Minibinder designs against a Streptomyces site-specific integrase

The binder covers a largely nonpolar surface of a site-specific integrase from an unclassified Streptomyces, formed by short helices, strands and loops near the start of the chain shown. The binder has 67 residues, with an acidic leading loop, two helices and a short tail. All structures and outcomes here are computed, so any effect on binding is a prediction, however plausible.

Target sequence: MPYFFTSSSHLVRNQRALGKLGFDVSQLLSGPAILPEGTPFFVDEDMRPVEPMCSYFFDLARHVGSESLRDYAYDLMGLEDFLAQVLDPPTDLLSATEADLVAFRRWRTQLAPVPVGPATWRRNRTAINGFYDWAVGAGLLGPV

Starting binder: EEEEEEDDDDDDDDDDDEEGAENENERMYLKAMKRLRKLKRTSKGSPKKQRRARTLAIAFLYMPPGQ

Backbone model:
């Protein structure tokens, strides 16, 4: 899944490019559209934003620093990759069952080529739990 | 046959810089510009396309440099 981390280093250049295309940049920059540095943004092959990941990280970036954002992004991408490429039958983040998440823990800590230790798993689990708690609160999933 | 759409192949400038891109960030930047140009041109009267264009435009403002 294509992705990038936000940067304000080229904001002036990018504003000019958008202005040349006819977008109202001042309206885009007013209000909640301002993104912190280092926010993960996920797109498909057609440069369409990928949900629910984009919405989750827009919200998370308000509460979490850039180093944690990067770690959470990688942890969730790792889970998504497992669900799509390792799990049989494959699934996605919003369709995954509790049994699928237990299978991910076993794979991540025991069966993967480079298994992780308990401290690393606890950080993975924190990122995963945070996403699913958010998804329930956002109405994307029912209560667990 | 009646549900075919043939009206969105608009390549005004197809010497696009995607083929000259040297890394993934530069490729994504050029592709986003191309997509935004198309969405701006075709989004009139379409709230769905306007929302899509706005979301991508916000992302484009914060795209990292080409290296």

Each design is compared with the template, the best binder up to that point. Mutations are always in the binder.

Design 1. Y29→M, R54→E, A59→M and L61→F replace residues touching, respectively, target R13 and N14, L28, F41, and a pocket of L11, Q15, L18 and L29. The design ranks far lower. No reliable bound structure emerges; crowding by the larger side chains at 59 and 61 is one possible cause.

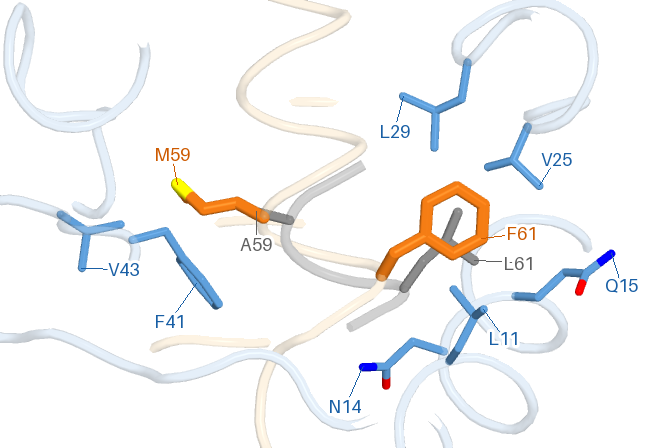
L61→F and A59→M near target L11, L29 and F41, with old side chains gray, new ones orange and target residues blue. Here and below, any dashes link polar atoms that lie close in one sampled model; the discussion ignores those that don't recur across predictions.

Design 2. A32→M changes a helix 1 alanine that grazes target M47, and P64→D a tail proline resting on target F4. This pair ranks higher and becomes the template. M32 reaches target M47, probably burying more nonpolar surface, while D64 lies against target H10. Either could be responsible.

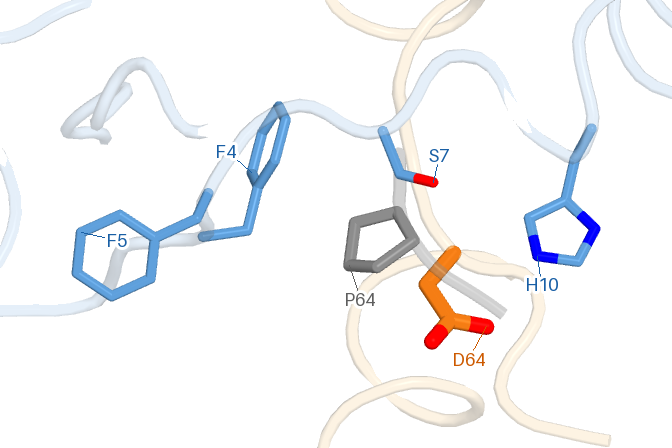
P64→D with target F4 and H10.

Design 3. R35→K alters a residue lying on target M47, and F60→L a helix 2 ring against target N14, A17 and L18. The result ranks far lower. K35 sits much as arginine did, but L60 keeps only the backbone hydrogen bond to target N14 and the L18 contact. The missing ring is the likelier cause.

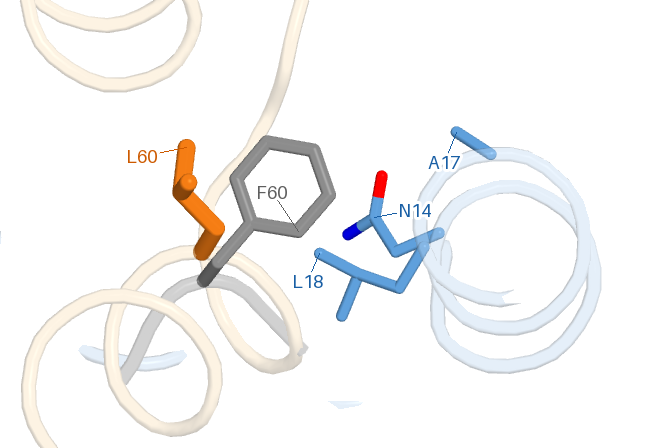
F60→L beside target N14, A17 and L18.

Design 4. The mutations are D11→E, A53→V, A57→V and Q67→E. D11 pairs with target R48, A53 touches target F23, A57 meets target L18, F23 and L28, and Q67 brushes target R13. The ranking is about level, so the template stays. The valines reach nothing new, and a salt bridge from E67 to target R13 may offset the one lost at 11.

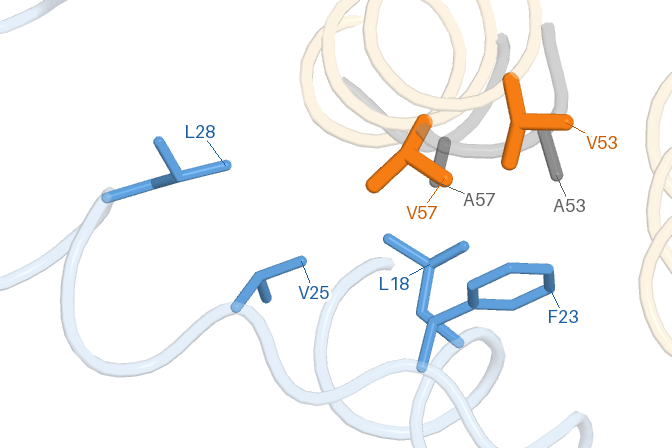
A57→V and A53→V near target L18, F23 and L28.

Design 5. R35→Y, A53→T, A59→D and P65→D change residues on target M47, F23, F41, and H10 with R13, respectively. Together they rank far lower, with no dependable placement on the target. A charge at 59, facing an aromatic ring, may be costly, though nothing isolates it.

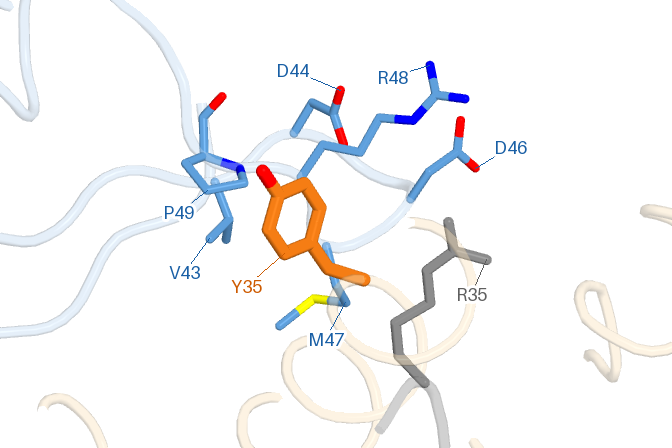
R35→Y, laid onto the template's pose, near target D46, M47 and R48.

Design 6. M33→Q changes a residue that skims target L21, A53→L and A57→L enlarge the alanines by target F23, and A59→G removes a methyl group from against target F41. This design ranks higher, and all four mutations carry forward. Q33 settles on target L21, L53 stays on F23, and L57 spans L18, F23 and V25. The leucines plausibly fill this nonpolar patch better, while glycine may ease the fit beside target F41.

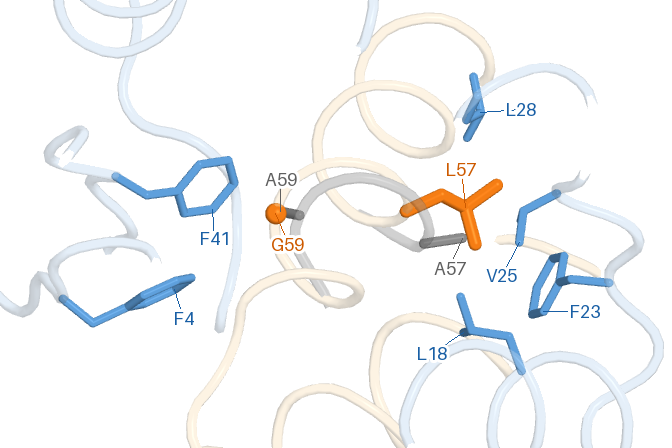
A57→L and A59→G with target L18, F23, V25 and F41.

Design 7. E6→S, Q33→M, L36→V and K40→M are combined. E6 is marginally near target R48, Q33 lies on target L21, and L36 and K40 touch target F23, with K40 also hydrogen bonding to the backbone of target L21 and G22. The combination ranks far lower. V36 and M40 still meet F23, but methionine cannot make lysine's hydrogen bonds, a likely part of the loss.

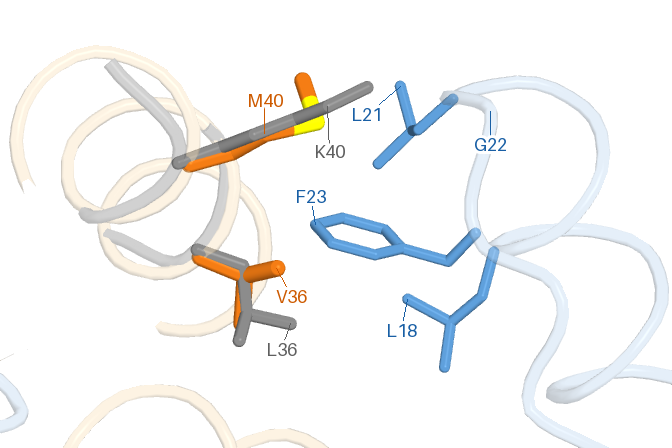
K40→M and L36→V at target L21, G22 and F23.

Design 8. D14→Y, K31→I, I58→W and Q67→E replace an acid near target D46, a lysine bonded to the backbone of target E45, an isoleucine among target L28, A33, L35 and F58, and a glutamine bonded to target R13. Their ranking is far lower. W58 keeps its neighbors and adds a hydrogen bond to the backbone of target A33. The polar links lost at 31 and 67, or tryptophan's bulk, may outweigh that.

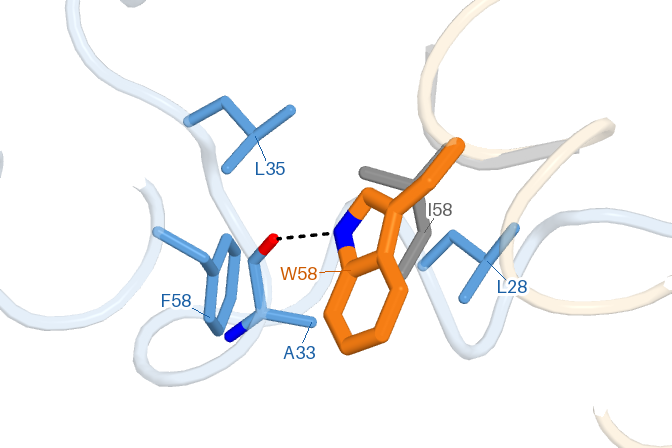
I58→W among target L28, A33, L35 and F58.

Design 9. M32→F and L57→F put rings where methionine touches target M47 and leucine touches target L18, F23 and V25. The pair ranks far lower. Both rings reach further, F32 to target F4, F41 and V43 and F57 to target L28, yet binder K40 loses its hydrogen bonds. The extra bulk may shift the helices.

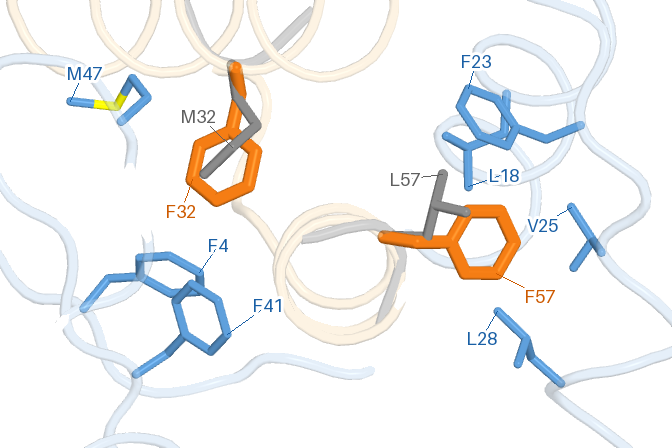
L57→F and M32→F with target F4, F23, L28 and M47.

Design 10. E22→D and S46→N alter loop residues with no lasting contact, while T55→R and G59→M alter helix 2 residues facing target F41, with T55 also on target P49 and F58. This one ranks lower. R55 forms a salt bridge with target E51, and M59 meets target F41, C54 and F58. However, binder positions 55 and 56 both leave F41, suggesting that larger side chains lift the helix here.

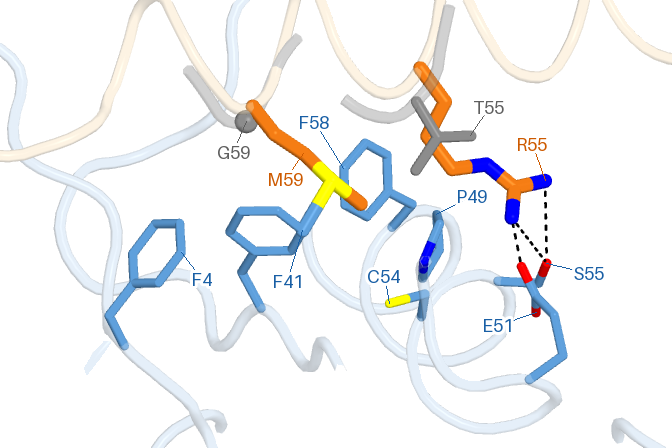
T55→R and G59→M near target F41, E51 and F58.

Design 11. Y29→N replaces a tyrosine that rests on and hydrogen bonds to target N14, and L53→R a leucine on target F23. The design falls lower in the ranking. N29 appears too short to hold a contact, and charged R53 only grazes F23. Both losses may matter.

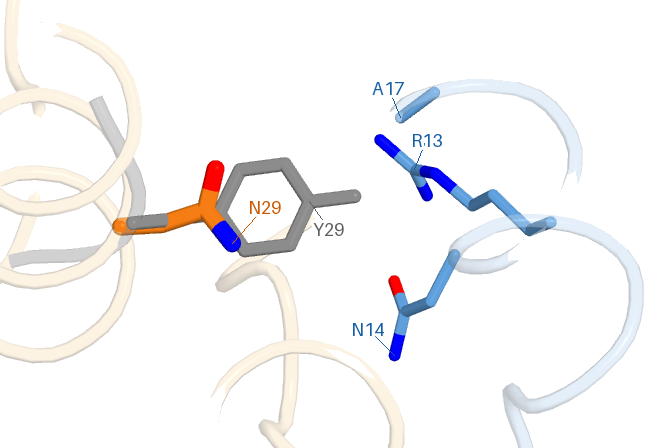
Y29→N near target R13, N14 and A17.

Design 12. E1→D and K49→L change residues away from the interface. D14→M changes an acid close to target D46, and R35→K a residue that bonds to the D46 backbone and lies on target M47, near R48. The set ranks higher and is the new template. M14 rests on D46, and K35 keeps arginine's contacts without the close approach to R48. Less repulsion between like charges could explain the gain. R35→K is evidently tolerated, which points further to F60→L in design 3.

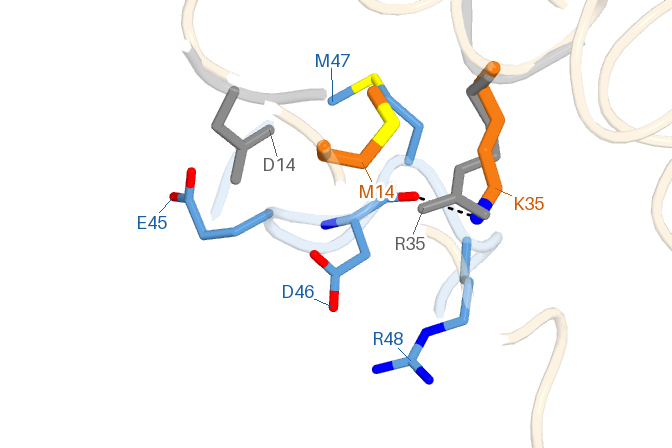
R35→K and D14→M with target D46, M47 and R48.

Design 13. E5→D, Y29→W, F60→H and P65→T change, in order, a salt bridge to target R48, a hydrogen bond to target N14, the ring on target N14, A17 and L18, and a contact with target H10 and R13. They rank lower. The salt bridge goes, W29 and T65 make only glancing contact, and H60 gives up the same packing as leucine did, again suggesting a preference for phenylalanine.

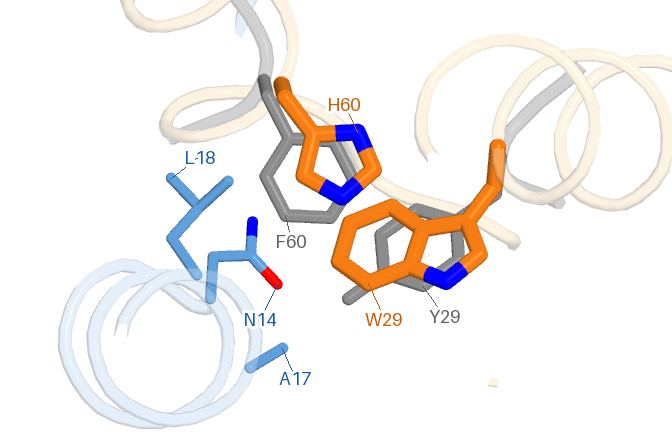
F60→H and Y29→W at target N14, A17 and L18.

Design 14. M14→E, K35→R, I58→R and Q67→N are tried together. M14 and K35 lie by target D46, I58 touches target L28, A33 and L35, and Q67 is free. The ranking hardly moves, and the template is kept. R58 retains the packing and bonds to the backbone of target P32 and A33, but approaches target R62. N67 bonds to target R13, and E14 loses contact. Gains and costs may cancel, though the result also suggests that restoring an acid at 14 and arginine at 35 costs little.

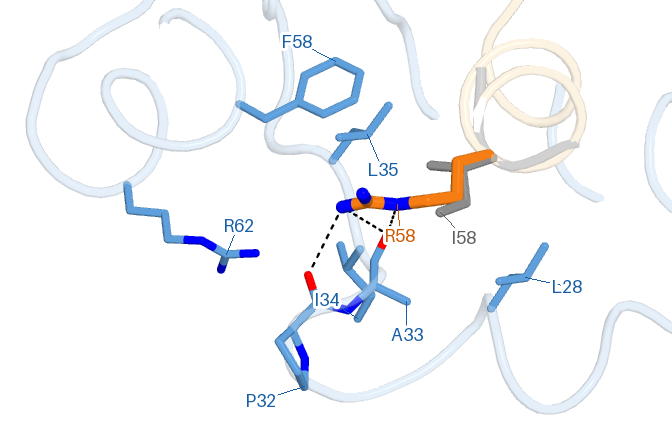
I58→R with target P32, A33, L35 and R62.

Design 15. Q33→R, T55→N, L57→K and I58→M replace residues on target L21, on F41 and P49, on L18, F23 and V25, and on L28, A33 and L35. This design ranks far lower. K57 leaves target L18 and V25, and the other three also shed nonpolar contacts, although N55 bonds to target E51. A charge in the nonpolar patch at 57 is a likely cost.

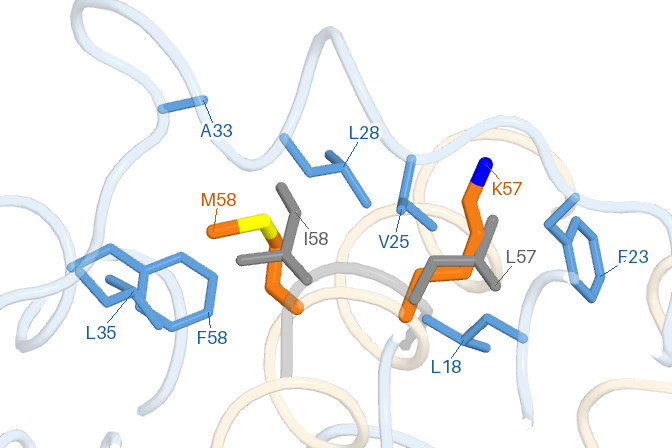
I58→M and L57→K near target L18, F23, L28 and L35.

Design 16. E5→R, K35→N and R52→K alter residues along target D46 to P49. Y62→D replaces a ring that touches target T6, S7, L11 and L35 and bonds to the L35 backbone. The outcome is a lower rank. D62 keeps its backbone pairing with target S7 but loses L11 and L35, and R5 cannot pair with target R48. Either loss could contribute.

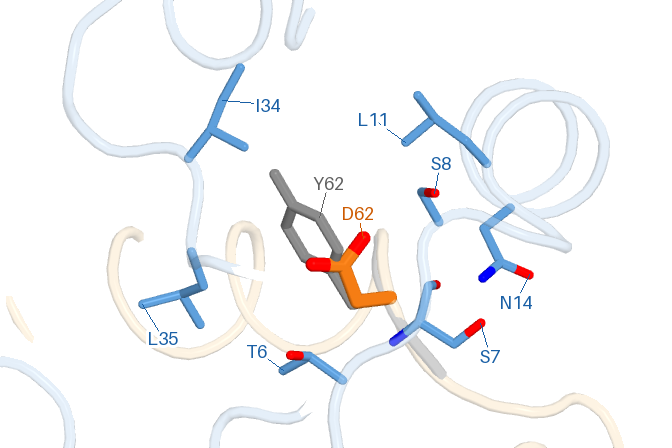
Y62→D among target T6, S7, L11 and L35.

Design 17. E5→Q and D9→E change acids paired with target R48, M14→V a residue on target D46, and M63→L a tail residue on target F4. The design ranks lower. L63 keeps methionine's contacts, but V14 withdraws, both salt bridges vanish and binder Y29 leaves target N14. The lost charge pairing may be partly responsible.

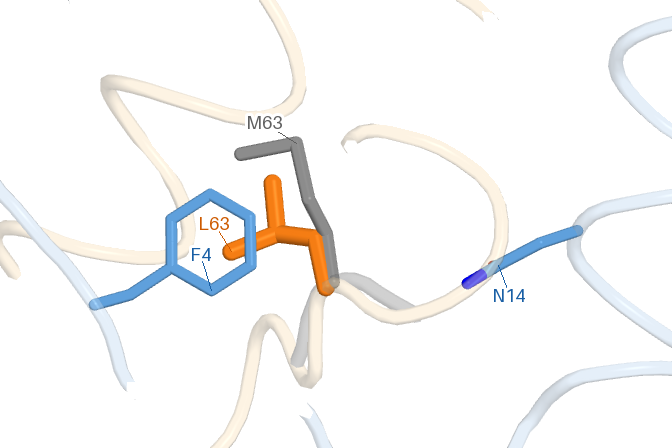
M63→L beside target F4 and N14.

Design 18. K31→P and L53→P change helical residues touching target E45 and M47, and F23, respectively. F60→Y and Y62→V change the rings by target N14 and L35. These rank far lower, and no trustworthy complex is predicted. Prolines probably disrupt the helices, which obscures the effect of the other mutations.

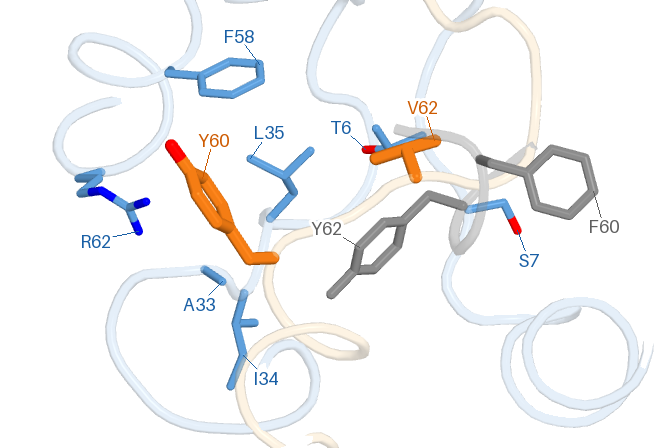
Y62→V and F60→Y, laid onto the template's pose, with target T6, S7 and L35.

Design 12 is the best overall and ranks far higher than the start, with a confidently predicted interface. It carries E1→D, D14→M, A32→M, M33→Q, R35→K, K49→L, A53→L, A57→L, A59→G and P64→D.

Final binder: DEEEEEDDDDDDDMDDDEEGAENENERMYLKMQKKLRKLKRTSKGSPKLQRRLRTLLIGFLYMDPGQ

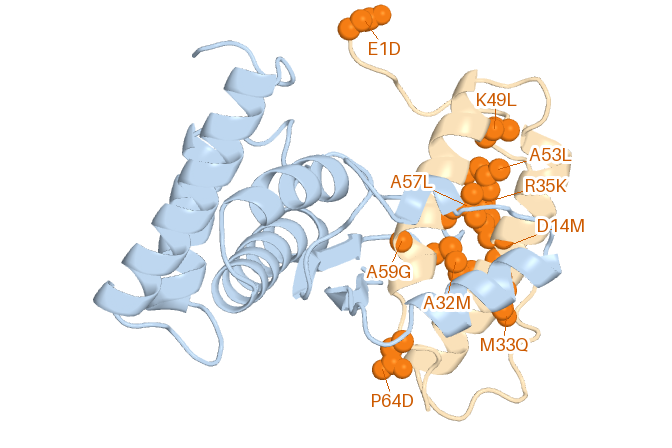
The final complex, with the target pale blue, the binder pale orange and side chains that differ from the start as orange spheres.

Because mutations come in groups, the preferences at single positions are inferences. For this target, the predictions favor a nonpolar core on binder helix 2: leucines at 53 and 57 over target F23, F60 against target N14, A17 and L18, L61 in the neighboring pocket, and Y62 reaching target L11 and L35. Small residues suit 55 and 59 beside target F41, while 58 accepts isoleucine or arginine.

Around that core, they favor binder Y29 bonded to target N14, M32 on target M47, lysines at 31 and 40 and lysine or arginine at 35 bonded to the target's backbone, and acids at 5 and 9 paired with target R48. They disfavor phenylalanines at 32 and 57 together, bulk or charge at 59, positive charges at 53 or 57, and prolines within the helices, even where a larger side chain adds contacts.